The target is an ATP-binding protein from Spongiactinospora, or possibly one domain of it: MNVQYGVRAPWIGGDTSALNWRRSFHGRVDEIGGARDFVGFLLANTRFAEQAEFAVSEFAGNALRHTISGQRGGWFCVHIGMGANGMAISDHGGPRATVCVAVRDLGGSGIPAIEVREGHESRGGLAAIAEFAVTLGCDGSPQRGHLVWAELGLPEAA

The starting binder is an antibody Fv, numbered sequentially along each chain: VH: QVQLVQSGAEVKKPGASVKVSCKASGYTFTSSAIHWVRQAPGQGLEWMGWILLRIDLTNYTQMFQGRVTMTRDTSISTAYMEVSRLRSDDTAVYYCARLEKLSRGIYEMDVWGKGTTVTVSS VL: QSALTQPPSASGSPGQSVTISCTGTSSDIGDDGYVSWYQQHPGKAPKLMIYEDSKRLSGVPDRFSGSKSGNTASLTVSGLQAEDEADYYCSSRTVLRDTVFGGGTKLTVL

At the site, the antibody's heavy-chain loops meet the target's Trp21 and Arg23, on a strand, and its helical Phe38, Phe41 and Glu50. The light-chain loops lie along the target's Asn45 to Arg47 loop and reach Met82 and Ala97. Every structure and binding effect here is computed, not measured.

The first round, heavy-chain R54K with light-chain D32Y and R93N, is worth a look because it is predicted to impair binding. Light-chain Tyr32 adds contact with the target's Arg47 and Phe48. But heavy-chain Lys54 drops the arginine's salt bridge to target Asp37, and the shorter light-chain Asn93 gives up hydrogen bonds to the target backbone at Phe41 and Ala44. Those losses may outweigh the gain.

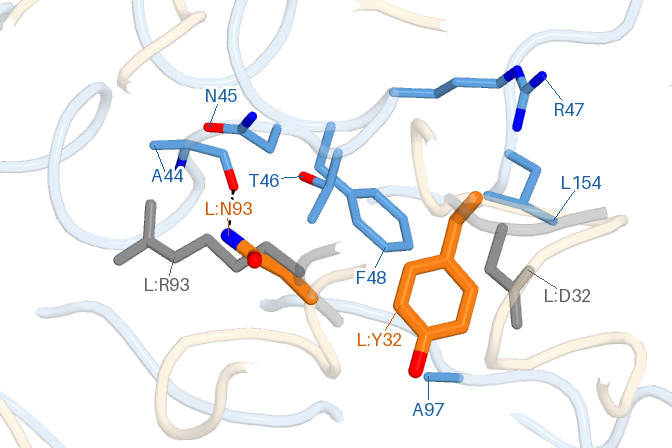
Light-chain D32Y and R93N near target Ala44, Asn45, Arg47 and Phe48, with old side chains gray, new ones orange and target residues blue. Throughout, dashed lines are the polar contacts of just the one model drawn; the text follows the consensus of the predictions, so the two can differ.

Next come heavy-chain W50T and light-chain G33W. All told, this variant is expected to bind about as well as the baseline, which stays. Heavy-chain Thr50 loses the tryptophan's contact with target Leu42, while light-chain Trp33 covers target Thr46, Met82 and Ala97, where glycine offered almost nothing. The changes may cancel, or neither may matter much.

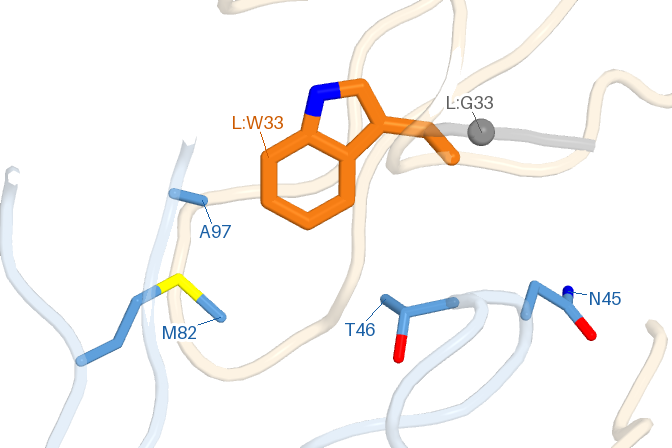
Light-chain G33W beside target Thr46, Met82 and Ala97.

The variant with heavy-chain I55T and G105R and light-chain T94V, set against the baseline, is a far weaker binder in the model. Heavy-chain Thr55 still touches target Arg23, and light-chain position 94 loses only a marginal contact. Heavy-chain Arg105 keeps glycine's backbone bond to target Asn45 and adds a salt bridge to Glu53. The contacts don't explain so large a drop.

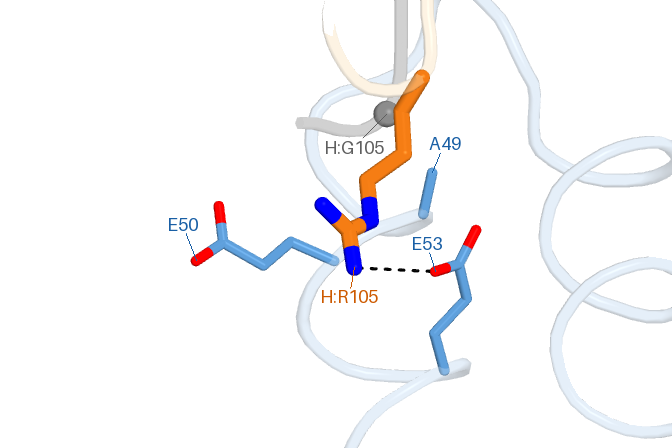
Heavy-chain G105R with target Ala49, Glu50 and Glu53.

Light-chain G33Y, R93V and V95W together weaken predicted binding. In that chain, Tyr33 gains contact with target Thr46, but Val93 cannot make arginine's side-chain hydrogen bonds. Trp95 touches only target Met82, where valine also reached Phe48 and Val99, so the large ring may fit this hydrophobic patch poorly.

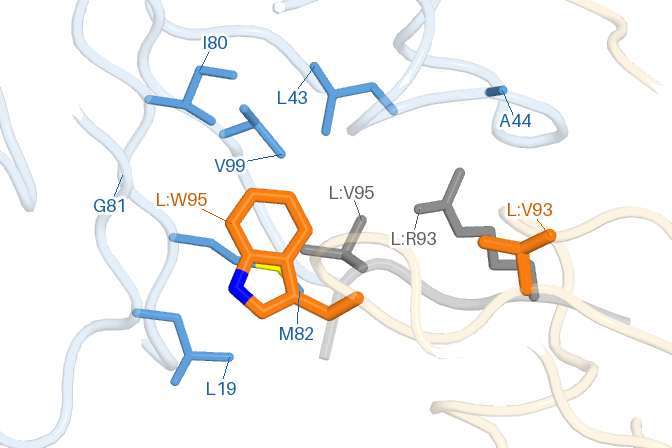
Light-chain V95W and R93V near target Leu43, Ala44, Met82 and Val99.

Heavy-chain G105L with light-chain D53Y and L96I deserves a look, because it severely impairs modelled binding. Before the change, heavy-chain Gly105 bonds to the backbone of target Asn45, light-chain Leu96 touches target Gly83, and light-chain Asp53 has no stable partner. Afterward, the antibody cannot be placed reliably, so there are no new contacts to interpret. We do notice that Gly105 has again been replaced.

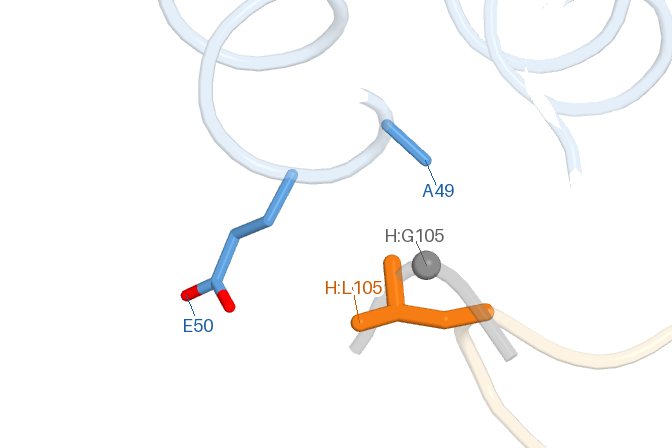
Heavy-chain G105L near target Ala49 and Glu50.

Now take light-chain Y34L, S36N and L96F. Overall, the variant is predicted to bind more weakly. Light-chain Phe96 spreads across a hydrophobic patch that includes target Leu19, Trp21 and Leu42, and position 36 stays out of contact. However, light-chain Leu34 keeps only target Asn45, where tyrosine also lay along Thr46 and Arg47. Covering that loop may matter more than reaching the new patch.

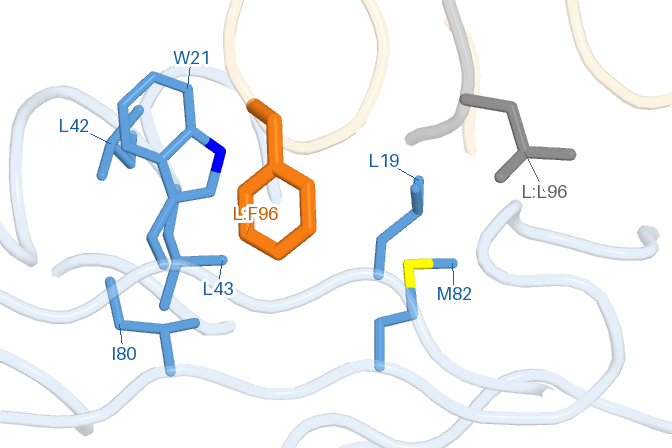
Light-chain L96F among target Leu19, Trp21, Leu42 and Met82, with the old binder overlaid on the new pose.

The heavy-chain I55Y and R104P variant, compared with the baseline, is a stronger predicted binder. Heavy-chain Tyr55 keeps isoleucine's contact with target Arg23 and extends to Phe25, a natural partner for an aromatic ring. Heavy-chain Pro104 still touches target Glu50 but loses the salt bridge, and it may compensate by stiffening its loop. We can't divide the credit, and both substitutions enter the baseline.

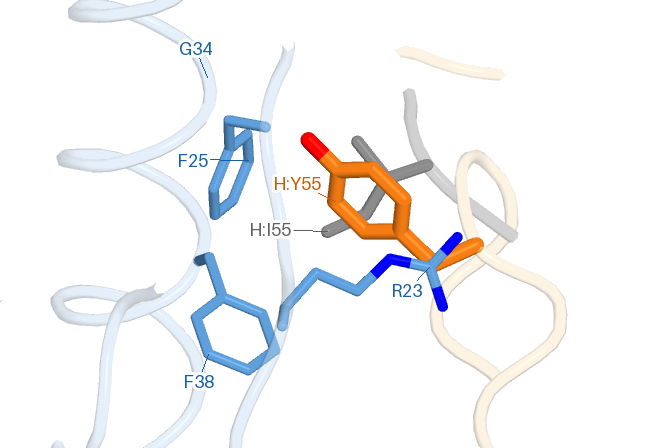
Heavy-chain I55Y beside target Arg23, Phe25, Gly34 and Phe38.

Heavy-chain R54L with light-chain D31Y weakens computed binding. In this baseline, heavy-chain Arg54 only grazes the target, so leucine loses little direct contact. Light-chain Tyr31 trades aspartate's hydrogen bonds with target Arg47 and Ser90 for contact with Met82 and Ala97. The whole pose shifts, and light-chain Asp32 and Arg93 lose bonds to the target backbone, which suggests a disturbed polar network.

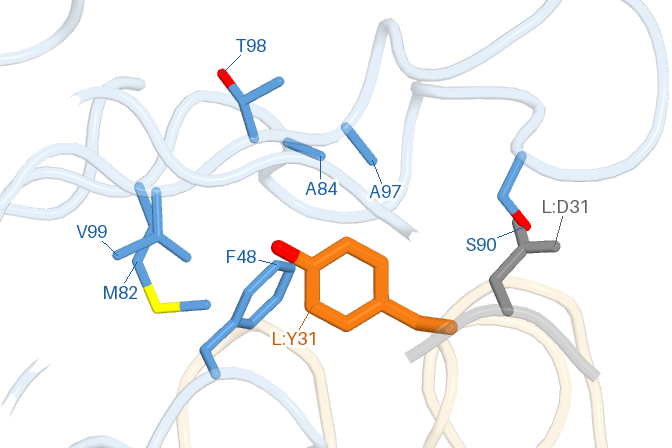
Light-chain D31Y near target Met82, Ser90 and Ala97.

Heavy-chain L57E with light-chain G33F and V95I merits a look, because it is predicted to improve binding. Heavy-chain Glu57 keeps leucine's contact with target Trp21 and adds a salt bridge to Arg23. Light-chain Phe33 rests against target Thr46 and Met82, where glycine only brushed the surface. Light-chain Ile95 keeps target Met82 while moving from Phe48 and Val99 toward Gly83 and Ala84. Charge pairing and hydrophobic fit could both contribute, and all three are carried forward.

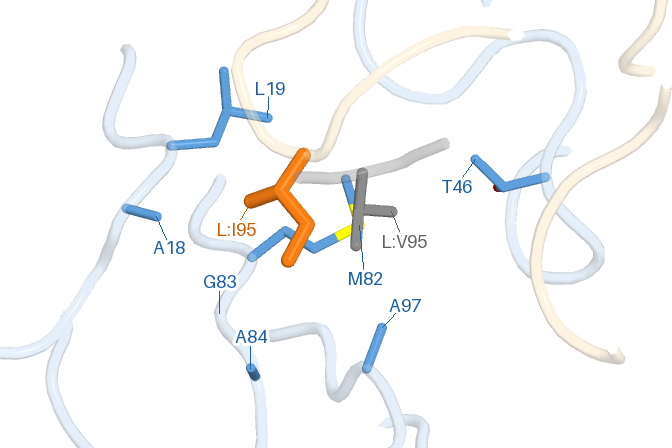
Light-chain V95I with target Met82, Gly83, Ala84 and Ala97.

We turn to heavy-chain L99H and light-chain S27Y and R97D. Taken together, they give much weaker predicted binding. Heavy-chain His99 still meets target Phe41, though with a more polar side chain, and light-chain Tyr27 finds target Pro95. The clearest loss is at light-chain 97. Arginine lies against target Phe41 and Leu42 and bonds to the Phe41 backbone, whereas aspartate, short and unable to donate that bond, touches only Leu19.

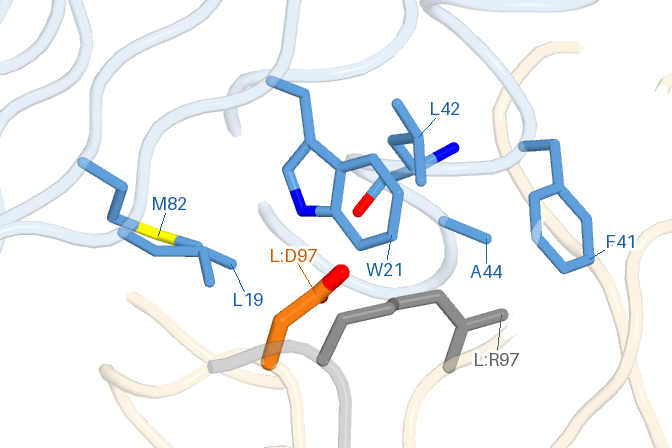
Light-chain R97D near target Leu19, Phe41 and Leu42.

The heavy-chain Y55V and light-chain R97Q variant, set against the baseline, is expected to be a far weaker binder. Heavy-chain Val55 keeps target Arg23 but loses Phe25. Light-chain Gln97 touches target Leu19 and Met82 instead of Phe41 and Leu42. A neutral residue misses the same contacts as aspartate, so arginine's reach and hydrogen bonding may be what counts, although the lost ring could also be responsible.

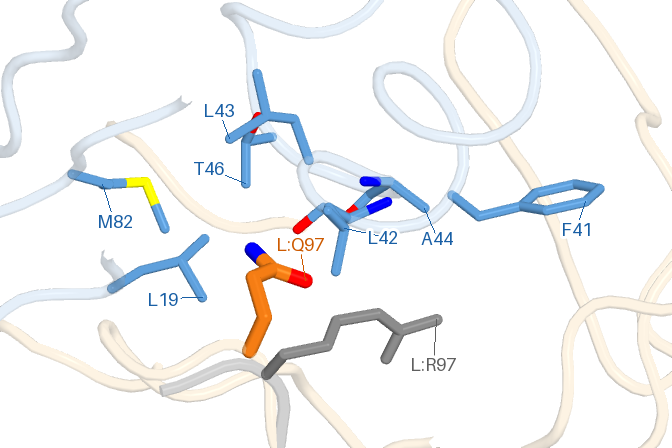
Light-chain R97Q near target Leu19, Phe41, Leu42 and Met82.

Heavy-chain E57L with light-chain D31P and R93G weakens binding in the model. Heavy-chain Leu57 gains target Phe38 but loses the salt bridge to Arg23, and light-chain Pro31 stays beside target Arg96 with no charge to pair with it. Light-chain Gly93 gives up the bonds to the target backbone at Leu42 and Ala44. Any of these polar losses could explain the result.

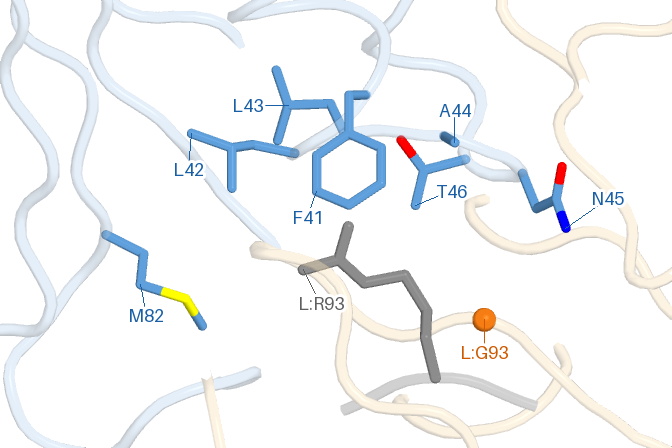
Light-chain R93G beside target Leu42, Ala44, Asn45 and Thr46.

Heavy-chain Y55F and G105Q with light-chain D32G is worth examining, because it sharply impairs predicted binding. Heavy-chain Phe55 keeps the ring's contacts, and Gln105 keeps the backbone bond to target Asn45 while adding Ala49 and Glu50. Light-chain Gly32 retains a backbone bond to target Arg47 but loses aspartate's salt bridges to Arg47 and Arg96, along with Phe48 and Ala97. That loss is a plausible cause, as is replacing heavy-chain Gly105, whose loop may need glycine's flexibility.

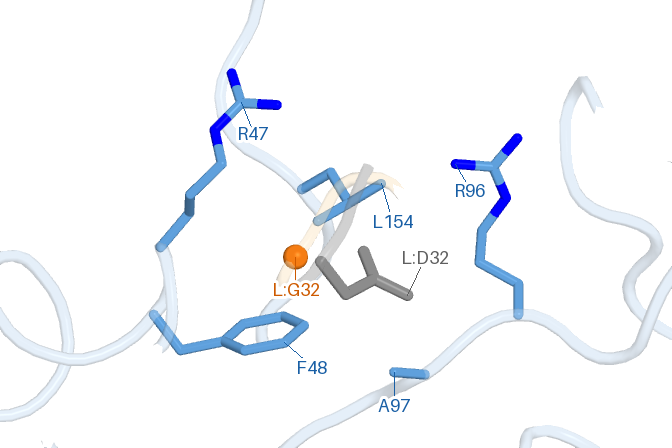
Light-chain D32G with target Arg47, Phe48, Arg96 and Ala97.

Then come heavy-chain W50M and light-chain S26D and D28N. All told, the variant is predicted to bind more strongly, and it becomes the baseline. Heavy-chain Met50 only skims target Leu42, where tryptophan touched Trp21, Phe41 and Leu42. Yet heavy-chain Tyr55 and Glu57 now reach target Phe38, perhaps because the loop has room to settle. Light-chain Asp26 comes just within reach of the target, while Asn28 gains a hydrogen bond to target Ser90 that aspartate did not make.

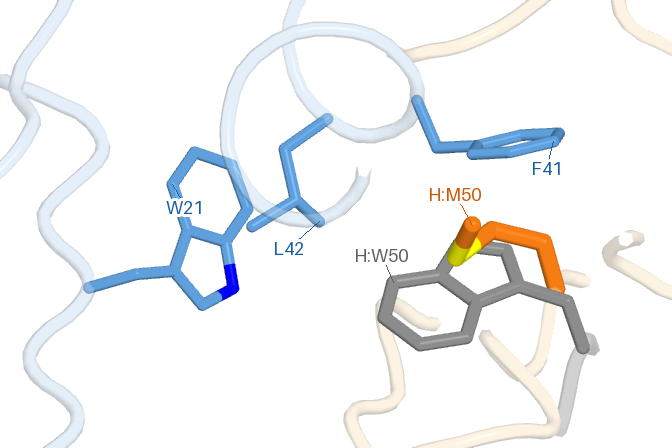
Heavy-chain W50M near target Trp21, Phe41 and Leu42.

The variant with heavy-chain E57F and N59K and light-chain N28S, measured against that baseline in the model, is a weaker binder. Heavy-chain Phe57 touches target Trp21 and Leu42 but loses Phe38 and the Arg23 salt bridge, and position 59 remains peripheral. Light-chain Ser28 drops the bond to target Ser90. Again, added hydrophobic contact seems not to repay lost polar partners.

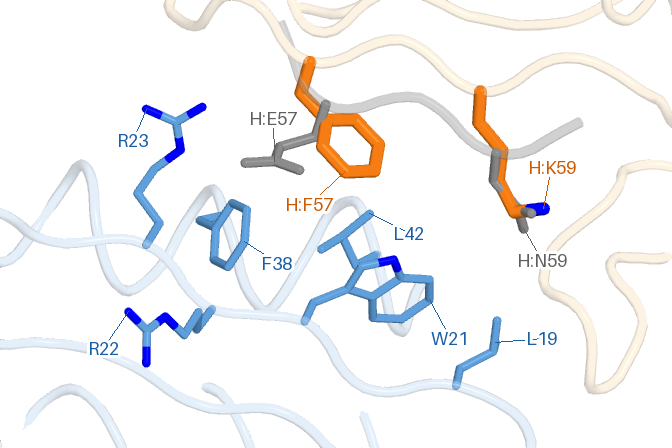
Heavy-chain E57F and N59K near target Trp21, Arg23, Phe38 and Leu42.

The best design overall, predicted to bind far more strongly than the start and with a confidently modelled interface, is this: VH: QVQLVQSGAEVKKPGASVKVSCKASGYTFTSSAIHWVRQAPGQGLEWMGMILLRYDETNYTQMFQGRVTMTRDTSISTAYMEVSRLRSDDTAVYYCARLEKLSPGIYEMDVWGKGTTVTVSS VL: QSALTQPPSASGSPGQSVTISCTGTDSNIGDDFYVSWYQQHPGKAPKLMIYEDSKRLSGVPDRFSGSKSGNTASLTVSGLQAEDEADYYCSSRTILRDTVFGGGTKLTVL

It carries heavy-chain W50M, I55Y, L57E and R104P, and light-chain S26D, D28N, G33F and V95I.

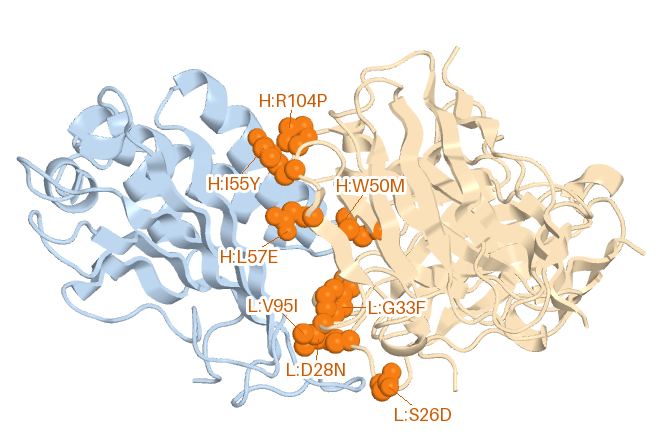
The final complex, with the target pale blue, the binder pale orange and side chains that differ from the start as orange spheres.

So what does this target want? No substitution is tested alone, so these preferences are inferences. On the heavy chain, the predictions favor tyrosine at 55 against the target's Arg23, Phe25 and Phe38, and glutamate at 57 to pair with Arg23. The target's Phe41 is surrounded by heavy-chain Leu52, Leu99 and Tyr107, while heavy-chain Lys101 pairs with target Asp37 and Glu53. Heavy-chain 50 need not be aromatic, and 104 need not be charged.

On the light chain, they favor aspartates at 31 and 32 facing the target's Arg96 and Arg47, asparagine at 28 for its Ser90, and Phe33 and Tyr34 along the loop around its Thr46. Light-chain Arg93 supplies hydrogen bonds to the target backbone, and a modest aliphatic residue at 95 suits the patch at target Met82.

The predictions argue against replacing heavy-chain Gly105 or light-chain Arg97: every variant that does so fares far worse, although Arg97 is not among the final design's main contacts. They also discourage small side chains at heavy-chain 55, replacing light-chain Arg93, and giving up the acidic partners of the target's arginines for extra hydrophobic contact.